# Mutating a nanobody against a molybdopterin synthase subunit

The target is the molybdopterin synthase sulfur carrier subunit from Ferrovum.

Target sequence: MDMKILYFGRFQDIFGRTERIPSRYPNQTVGELLDELRARSPATREALSRPFRVALNQTILVEETVVLRDEDEVALIPPVTGG

Starting nanobody, numbered sequentially along the chain: EVQLLESGGGLVQPGGSLRLSCAASGRTYGPSAMGWFRQAPGKGREFVATISDGDGNRYYGDSVKGRFTISRDNSKNTAYLQMNSLRAEDTAVYYCAASDGYGLAILWEEDADYWGQGTQVTVSS

This is the structural model for those sequences.
Amino acid sequence: MDMKILYFGRFQDIFGRTERIPSRYPNQTVGELLDELRARSPATREALSRPFRVALNQTILVEETVVLRDEDEVALIPPVTGG
Amino acid sequence: EVQLLESGGGLVQPGGSLRLSCAASGRTYGPSAMGWFRQAPGKGREFVATISDGDGNRYYGDSVKGRFTISRDNSKNTAYLQMNSLRAEDTAVYYCAASDGYGLAILWEEDADYWGQGTQVTVSS
């Protein structure tokens, strides 16, 4: 089963609106997913170096150590006016 | 201009429920996003929930996950916050926020273009 990523604001120009990512390594964290996205290109690394929040299944996360599960929905949401 | 009128606050016992309303007035159509923040005594303002007008995107703070539900009625330009299973730590002044910006979520205080005056919610046994 796959995870779904939703991209908002300035992320849409780089990643598109949504992406499905294959279920993968046991115990993959949100932080590890973000590192994989950063590794795709200099552009993705730059985009993810500025402030944003992560929602997991419509809940805004306070920590990146949360483990991802099958069918999880991740949203990357930057500030309206900032970075 | 746009004014936000909150209602529905009050005193409730732990485990109880309240429904807050936030009516937006002063325009022909409602704002792009609406949301709720809260401020407990001695603490900063905390994000609670937000909802967009179009695609129904809704987001919640971790502390209210599974207990609170945000909704809106665009025909009345009104957002609602259904608060269930209330706890003492939910005691706060709840503020409605709204934005006409191009962002579809109000996750930071800076995202809000408009604020209500606040309504007190007290959860006490």
């Amino acid at each position: 089963m796959d995870m779904k990523i939703l991209y908002f604001g300035r992320f849409q120009d780089i990643f598109g609106r949504t992406e499905r990512i294959p279920s993968r390594y046991p115990n993959q964290t949100v932080g590890e997913l973000l590192d994989e996205l950063r590794a795709r290109s200099p552009a993705t690394r730059e985009a993810l170096s500025r402030p944003f929040r992560v929602a997991l299944n419509q809940t805004i996360l306070v920590e990146e150590t949360v483990v991802l599960r099958d069918e999880d929905e991740v949203a990357l949401i930057p500030p309206v006016t900032g970075g | 201009e746009v004014q936000l009128l909150e209602s529905g606050g009050g005193l409730v016992q732990p485990g109880g429920s309240l429904r807050l309303s936030c009516a937006a007035s002063g325009r022909t159509y409602g704002p792009s996003a609406m949301g709720w923040f809260r401020q407990a005594p001695g603490k900063g303002r905390e994000f609670v929930a937000t909802i967009s007008d179009g695609d129904g995107n809704r987001y919640y703070g971790d502390s209210v996950k599974g207990r609170f539900t945000i909704s809106r009625d665009n025909s009345k330009n009104t957002a609602y916050l259904q608060m269930n299973s209330l706890r003492a730590e939910d005691t706060a002044v709840y503020y409605c926020a709204a934005s006409d910006g191009y962002g579809l979520a109000i996750l930071w205080e800076e995202d809000a273009d408009y604020w209500g005056q606040g309504t007190q919610v007290t959860v006490s046994s």

All structures and mutation effects described here are computed predictions, not measurements.

## 1. Tyr59 to His

The first candidate changes the binder's Tyr59, in CDR2, to His. The starting design has no reliable placement on the target, so the tyrosine's contacts are unknown.

Predicted affinity for the target decreases, and Tyr59 stays. The candidate cannot be placed reliably either, leaving no contacts to explain the drop.

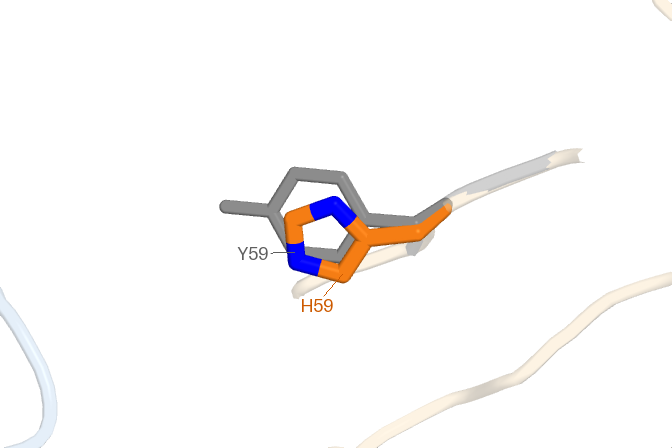
Tyr59 to His, with the old binder overlaid on the new pose, the old side chain gray and the new one orange; target residues, blue in other close-ups, are too distant to appear. The close-ups each come from a single predicted structure, whose polar contacts are dashed; the text goes by what most predictions agree on, which may be fewer bonds.

## 2. Gly103 to Asp and Leu104 to Val

Two neighbors in the binder's CDR3 change together, Gly103 to Asp and Leu104 to Val. Neither original residue has known contacts.

The effect on predicted binding is favorable, and both mutations carry forward. Asp103 hydrogen-bonds to target Gln12, while Val104 rests against target Val80. Replacing a flexible glycine may also steady the loop, but neither mutation can be credited alone.

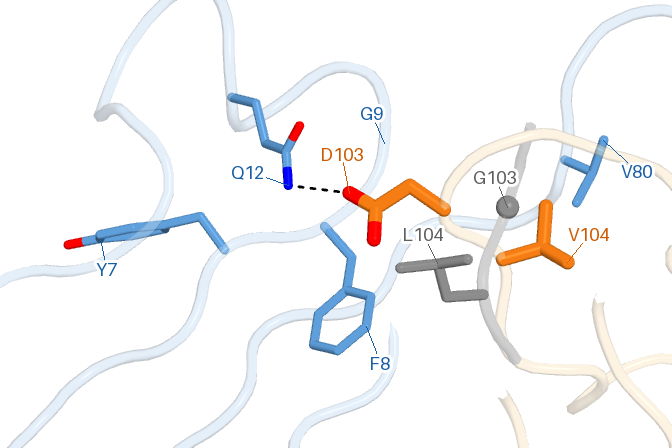
Gly103 to Asp and Leu104 to Val, with the old binder overlaid on the new pose, near target Phe8, Gln12 and Val80.

## 3. Tyr59 to Val and Asp111 to Tyr

This candidate pairs Tyr59 to Val with Asp111 to Tyr. Tyr59 now lies against target Phe8, Ala55, Gln58, Ile60, Ala75 and Ile77. Asp111, in CDR3, touches target Val80 and hydrogen-bonds to its backbone.

With both mutations present, the binder's hold is expected to loosen sharply, so neither is kept. No dependable pose remains. Valine may be too short for this largely nonpolar patch, and Tyr111 lacks the old carboxylate; either could be responsible.

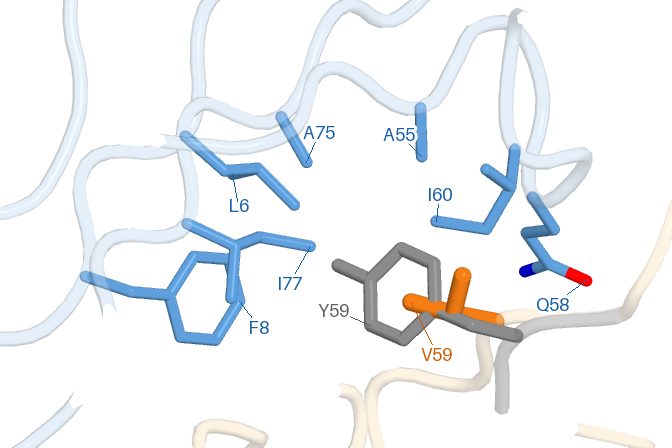
Tyr59 to Val among target Phe8, Ala55, Gln58, Ile60, Ala75 and Ile77.

## 4. Tyr59 to Leu and Leu107 to Lys

Here Tyr59 to Leu accompanies Leu107 to Lys. Tyr59 covers the patch around target Ala55, and Leu107, in CDR3, meets target Arg53, Ile60 and Ile77.

This binder is predicted to stick far worse than the best design so far and is dropped. Its position on the target becomes uncertain. The lost aromatic ring could be the cause, as could a positive lysine placed beside an arginine and nonpolar isoleucines.

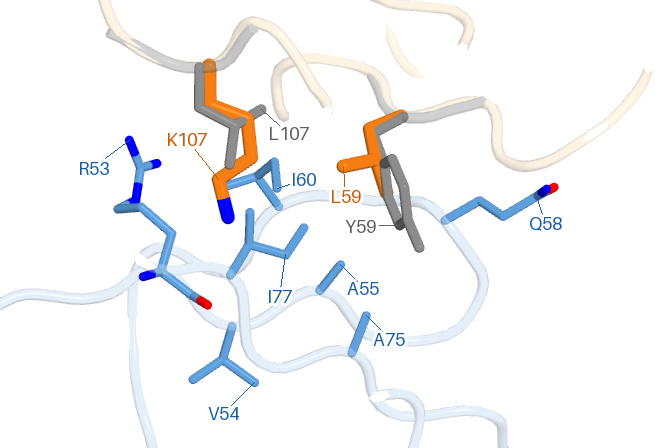
Tyr59 to Leu and Leu107 to Lys, overlaid on the earlier pose, near target Arg53, Ala55, Ile60 and Ile77.

## 5. Val104 to Tyr

Val104 to Tyr puts a large aromatic side chain in CDR3, where the small valine touches target Val80.

The mutation produces much weaker predicted binding, and Val104 stays. The candidate has no trustworthy pose, so contacts cannot show why. The loop may accommodate the ring poorly in this particular sequence.

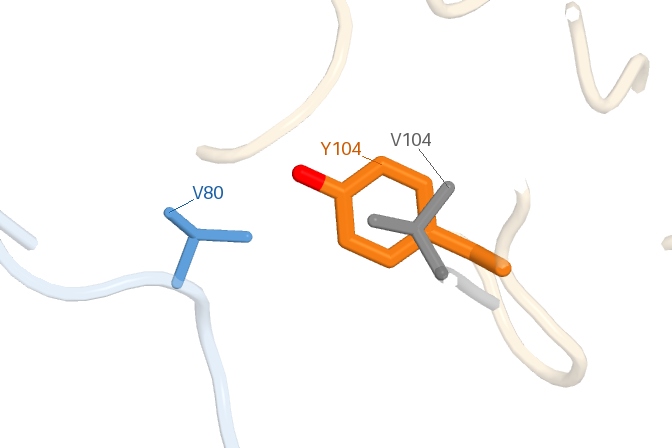
Val104 to Tyr beside target Val80.

## 6. Asn57 to Phe

The binder's Asn57, in CDR2, has no consistent contact with the target. Asn57 to Phe replaces its small polar amide with a hydrophobic ring.

The modelled complex is likely far looser than with the best design so far, and the mutation is discarded. No clear binding arrangement emerges. Asparagine may support the shape of CDR2, or a bulky replacement may disturb its neighbors.

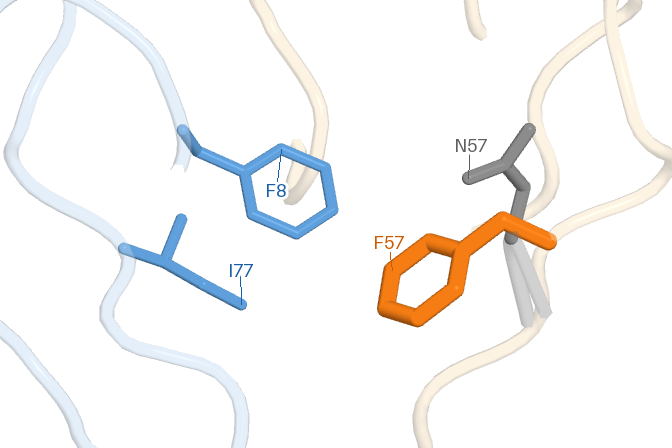
Asn57 to Phe, overlaid on the earlier pose, near target Phe8 and Ile77.

## 7. Asp55 to Glu and Arg58 to Lys

Asp55 to Glu and Arg58 to Lys both preserve charge in CDR2. Asp55 has no regular partner, while the backbone of Arg58 hydrogen-bonds to target Gln58.

The candidate's predicted affinity increases, and both mutations are kept. Glu55 forms a salt bridge with target Lys4, and Lys58 retains the backbone bond. Elsewhere, binder Asp111 gains contact with target Pro79, and binder Ala105 loses contact with target Ile77. Glutamate's extra methylene plausibly brings its charge within reach of Lys4, though the mutations are not tested separately.

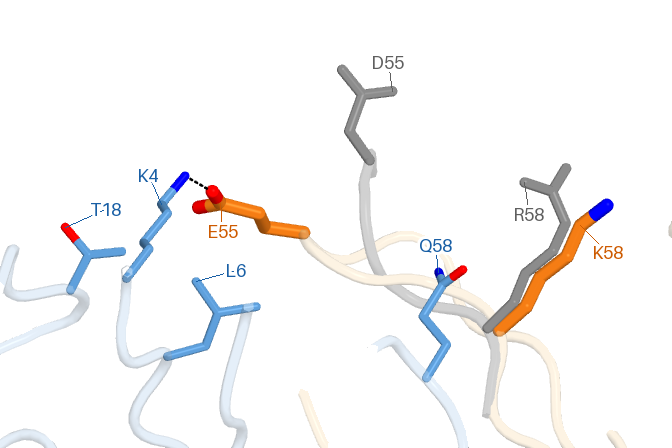
Asp55 to Glu and Arg58 to Lys near target Lys4, Leu6, Thr18 and Gln58.

## 8. Trp108 to Arg

Trp108, in the binder's CDR3, lies across target Phe52, Arg53, Pro78 and Pro79. Trp108 to Arg trades its broad ring system for a flexible, positive side chain.

The effect on computed binding is strongly detrimental, so Trp108 remains. The binder no longer settles into a reliable pose. Arginine probably cannot replace the tryptophan's packing surface, and it may repel target Arg53.

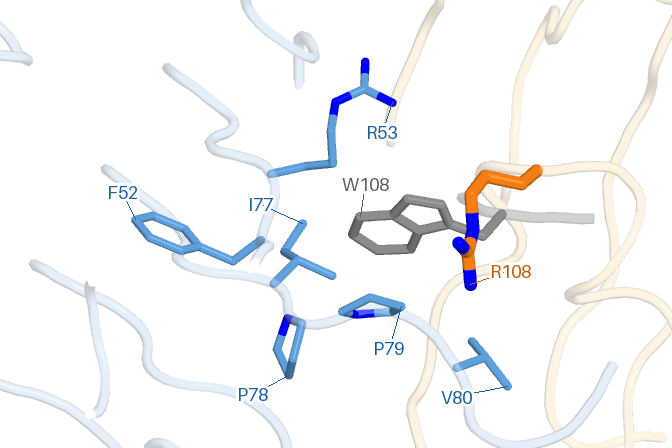
Trp108 to Arg near target Phe52, Arg53, Pro78 and Pro79.

## 9. Ala105 to Pro

Ala105 to Pro alters a CDR3 residue that currently makes no stable contact with the target.

With proline present, the binder's hold is predicted to tighten, and the mutation joins the best design so far. Pro105 nestles against target Phe8 and Ile77. Its ring offers nonpolar surface to these hydrophobic residues and restricts the backbone, which may hold the loop in a suitable shape.

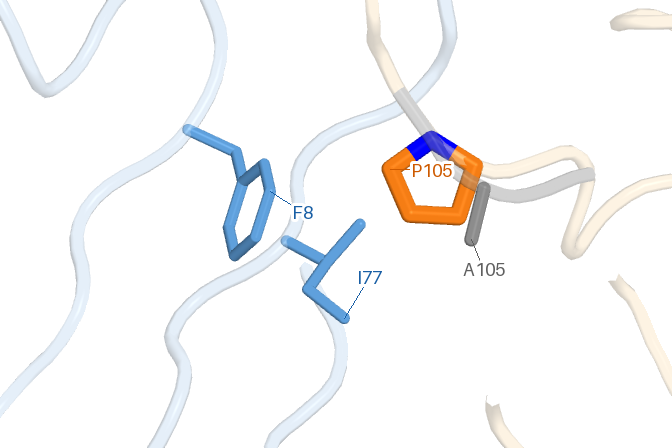
Ala105 to Pro beside target Phe8 and Ile77.

## 10. Asn57 to Ile and Pro105 to Val

Asn57 to Ile and Pro105 to Val introduce branched hydrophobic side chains. Asn57 only grazes target Phe8 at this stage, while Pro105 contacts target Phe8 and Ile77.

This binder is expected to stick much worse than the best design so far, and both mutations are dropped. Ile57 finds no lasting partner, and Val105 keeps the proline's contacts. Binder Trp108 gains a hydrogen bond to the backbone of target Ile77, but binder Leu107 loses target Arg53. These shifts hardly explain so large a drop; altered shape in either loop might.

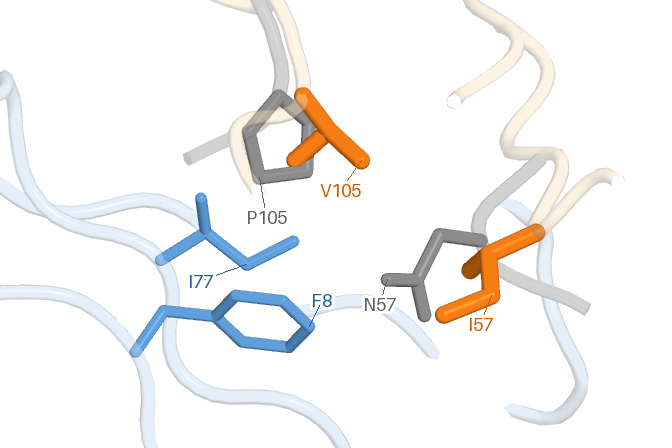
Asn57 to Ile and Pro105 to Val near target Phe8 and Ile77.

## 11. Val104 to Tyr

Val104 to Tyr is tried again, in a binder that now carries Glu55, Lys58 and Pro105. The valine still touches only target Val80.

This time the mutation produces tighter predicted binding and is kept. Tyr104 spreads over target Phe8, Gly9, Ile77, Pro78 and Val80 and hydrogen-bonds to the backbone of Pro78, although binder Asp111 loses target Pro79.

The reversal from candidate 5 shows that a mutation's effect depends on the surrounding sequence. Neighboring Pro105 may orient the ring, but the CDR2 mutations could also contribute.

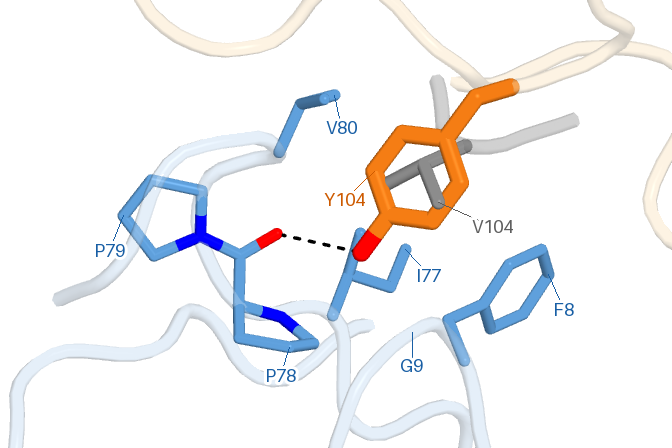
Val104 to Tyr among target Phe8, Gly9, Ile77, Pro78 and Val80.

## 12. Trp108 to Asp

Trp108 to Asp places a short acidic side chain where the binder's tryptophan meets target Phe52, Arg53 and Pro79.

The computed complex is likely much looser than with the best design so far, so Trp108 stays. Asp108 makes a salt bridge with target Arg53, but the ring's packing disappears, as does the hydrogen bond from binder Asp111 to the backbone of target Val80. Since both charges fare badly here, broad aromatic surface probably matters more than charge pairing.

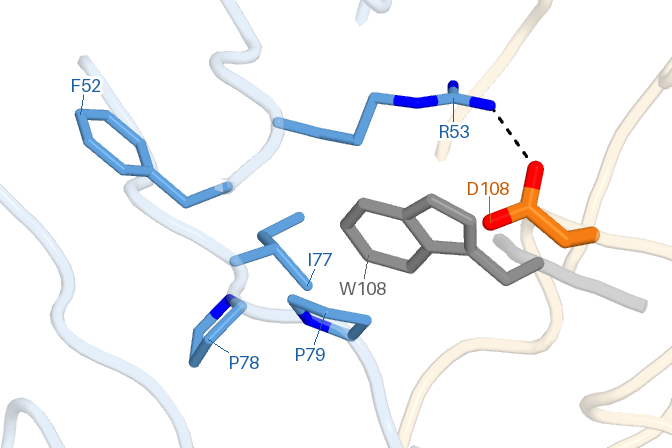
Trp108 to Asp near target Phe52, Arg53 and Pro79.

## 13. Asn57 to Phe

Asn57 to Phe also gets another try in the updated binder, where the asparagine has no persistent target contact.

Predicted affinity decreases steeply, and Asn57 is retained. Phe57 reaches target Leu6, Phe8, Ala55, Gln58, Ala75 and Ile77. However, binder Lys58 loses its backbone bond to target Gln58, and binder Tyr104 loses target Ile77. The ring may crowd a patch that binder Tyr59 already occupies, so added contacts need not mean a better fit.

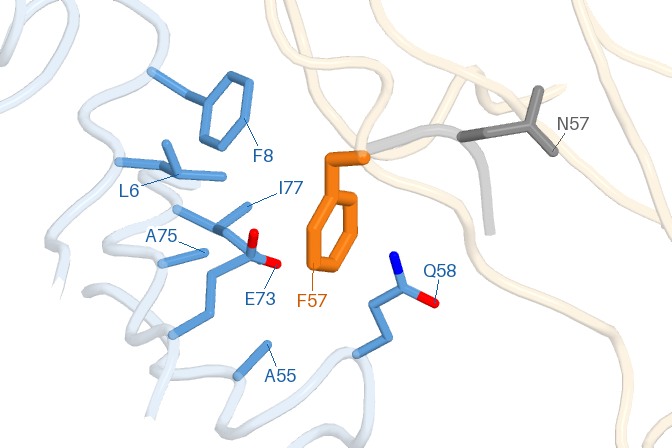
Asn57 to Phe among target Leu6, Phe8, Ala55, Gln58, Ala75 and Ile77.

## 14. Leu107 to Val

Leu107 to Val shortens a nonpolar CDR3 side chain that sits against target Arg53, Ile60 and Ile77.

With valine in place, the binder's hold is expected to tighten, and the mutation carries forward. Val107 keeps those partners and adds a backbone hydrogen bond to Arg53. Binder Trp108 gains target Pro51 and a hydrogen bond to the backbone of target Ile77, while binder Asp111 regains target Pro79. The smaller side chain seems to let the loop settle closer.

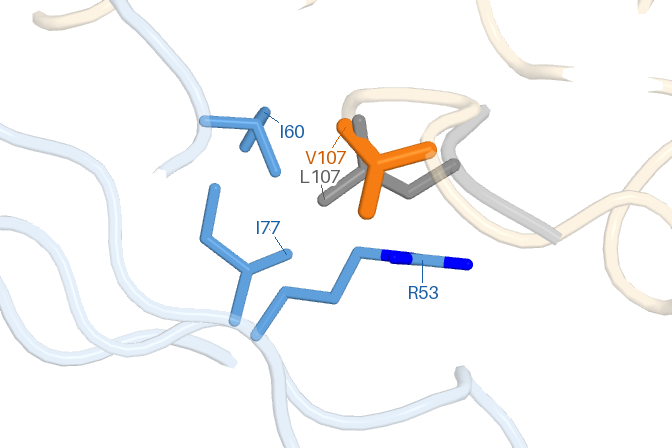
Leu107 to Val beside target Arg53, Ile60 and Ile77.

## 15. Tyr59 to Leu

Tyr59 to Leu now comes alone. The binder's tyrosine contacts target Phe8, Ala55, Gln58, Ala75 and Ile77.

The binder bearing leucine is predicted to stick worse than the best design so far and is set aside. Leu59 touches only target Gln58, and binder Pro105 loses target Ile77. Hydrophobic character apparently does not suffice without the ring's reach and flat shape.

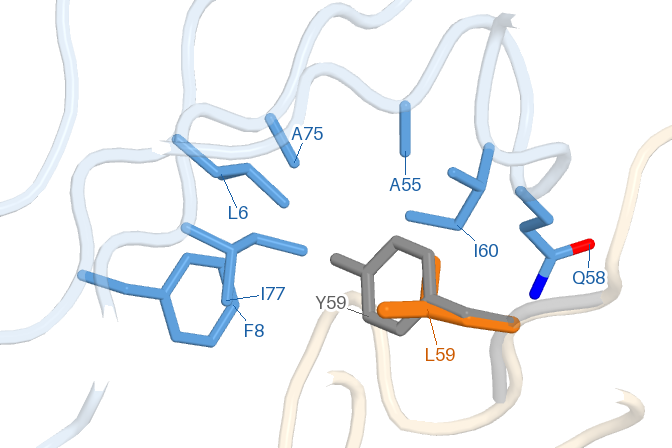
Tyr59 to Leu near target Phe8, Ala55, Gln58, Ala75 and Ile77.

## 16. Tyr102 to His and Pro105 to Gln

This candidate combines Tyr102 to His and Pro105 to Gln in CDR3. Tyr102 leans on target Val80, and Pro105 on target Phe8 and Ile77.

The effect on modelled binding is severely detrimental, and neither mutation is kept. His102 still touches Val80, but Gln105 retains only Phe8. Binder Tyr59, Tyr104 and Asp111 lose target Phe8, Ile77 and Pro79, respectively. Such scattered losses would fit a loop deprived of proline's rigidity, though histidine may share the blame.

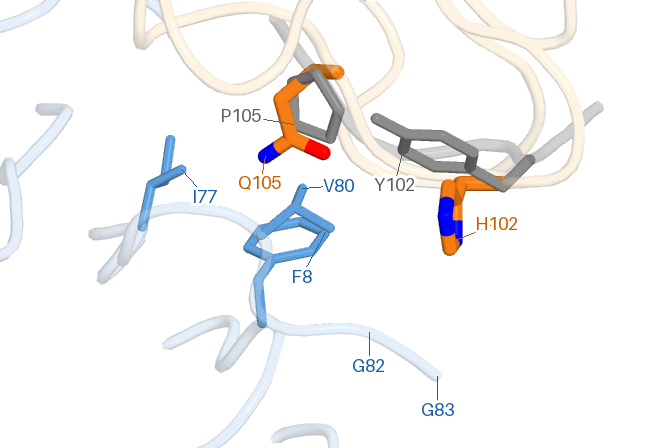
Tyr102 to His and Pro105 to Gln near target Phe8, Ile77 and Val80.

## 17. Tyr59 to Asn

Tyr59 to Asn puts a small amide where the binder's ring covers target Phe8, Ala55, Gln58, Ala75 and Ile77.

The result is far weaker predicted binding, so the tyrosine stays. The candidate cannot be positioned with confidence. Asparagine is probably both too short and too polar for this mostly hydrophobic surface.

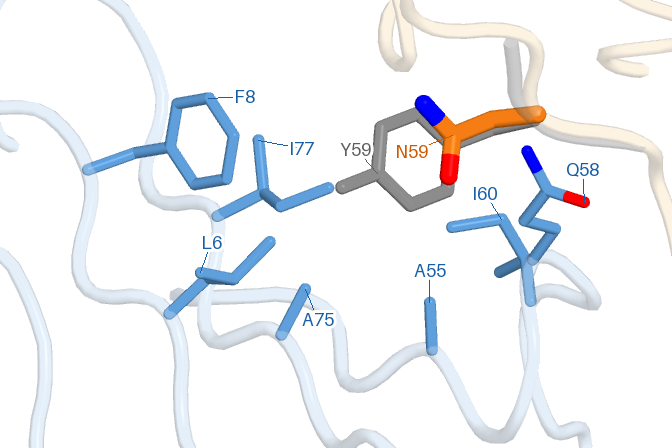
Tyr59 to Asn, overlaid on the earlier pose, near target Phe8, Ala55, Gln58 and Ile77.

## 18. Tyr59 to Thr

Tyr59 to Thr keeps a hydroxyl group but removes the ring lying on that same patch around target Phe8 and Ala55.

The predicted complex is likely far looser than with the best design so far, and the mutation is rejected. Thr59 touches only target Ile60. Binder Glu55 loses its salt bridge to target Lys4, binder Lys58 its bond to target Gln58, and binder Asp62 its contact with target Thr59. The tyrosine may therefore seat this whole stretch of the binder.

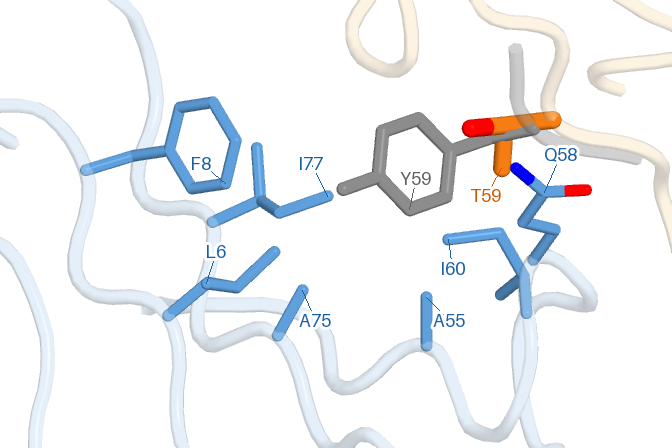
Tyr59 to Thr near target Phe8, Ala55, Gln58, Ile60 and Ile77.

## What this target wants from a binder

Candidate 14 is the best design overall, with far better predicted binding than the start and a confidently modelled interface. It carries Asp55 to Glu, Arg58 to Lys, Gly103 to Asp, Leu104 to Tyr (by way of Val), Ala105 to Pro and Leu107 to Val.

Final sequence: EVQLLESGGGLVQPGGSLRLSCAASGRTYGPSAMGWFRQAPGKGREFVATISDGEGNKYYGDSVKGRFTISRDNSKNTAYLQMNSLRAEDTAVYYCAASDGYDYPIVWEEDADYWGQGTQVTVSS

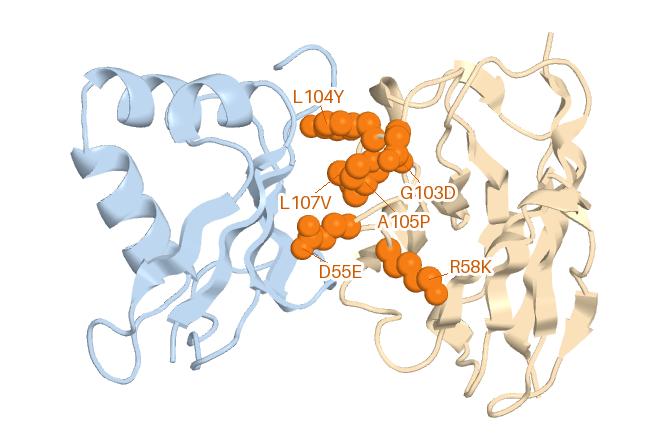
The final complex, with the target pale blue, the binder pale orange and side chains that differ from the start as orange spheres.

The predictions favor rings against the target's hydrophobic surface around Phe8 and Ile77. Binder Tyr59 outperforms every replacement tried, Pro105 adds compact packing, and Tyr104 helps once Glu55, Lys58 and Pro105 are present. Nearby, they favor a small nonpolar Val107 and a large aromatic Trp108, which spans target Pro51 to Arg53, Pro78 and Pro79.

Polar contacts border this core. Binder Glu55 pairs with target Lys4, the backbones of binder Lys58 and Tyr60 bond to the target around Gln58, and binder Asp111 bonds to the backbone of target Val80. Asp103's early bond to target Gln12 is not among the final contacts.

The predictions disfavor shrinking binder Tyr59, replacing Trp108 with a charged residue, and putting hydrophobic bulk at position 57. Replacing Pro105 or Asp111, or placing lysine at 107, also looks risky, though that evidence comes only from paired mutations.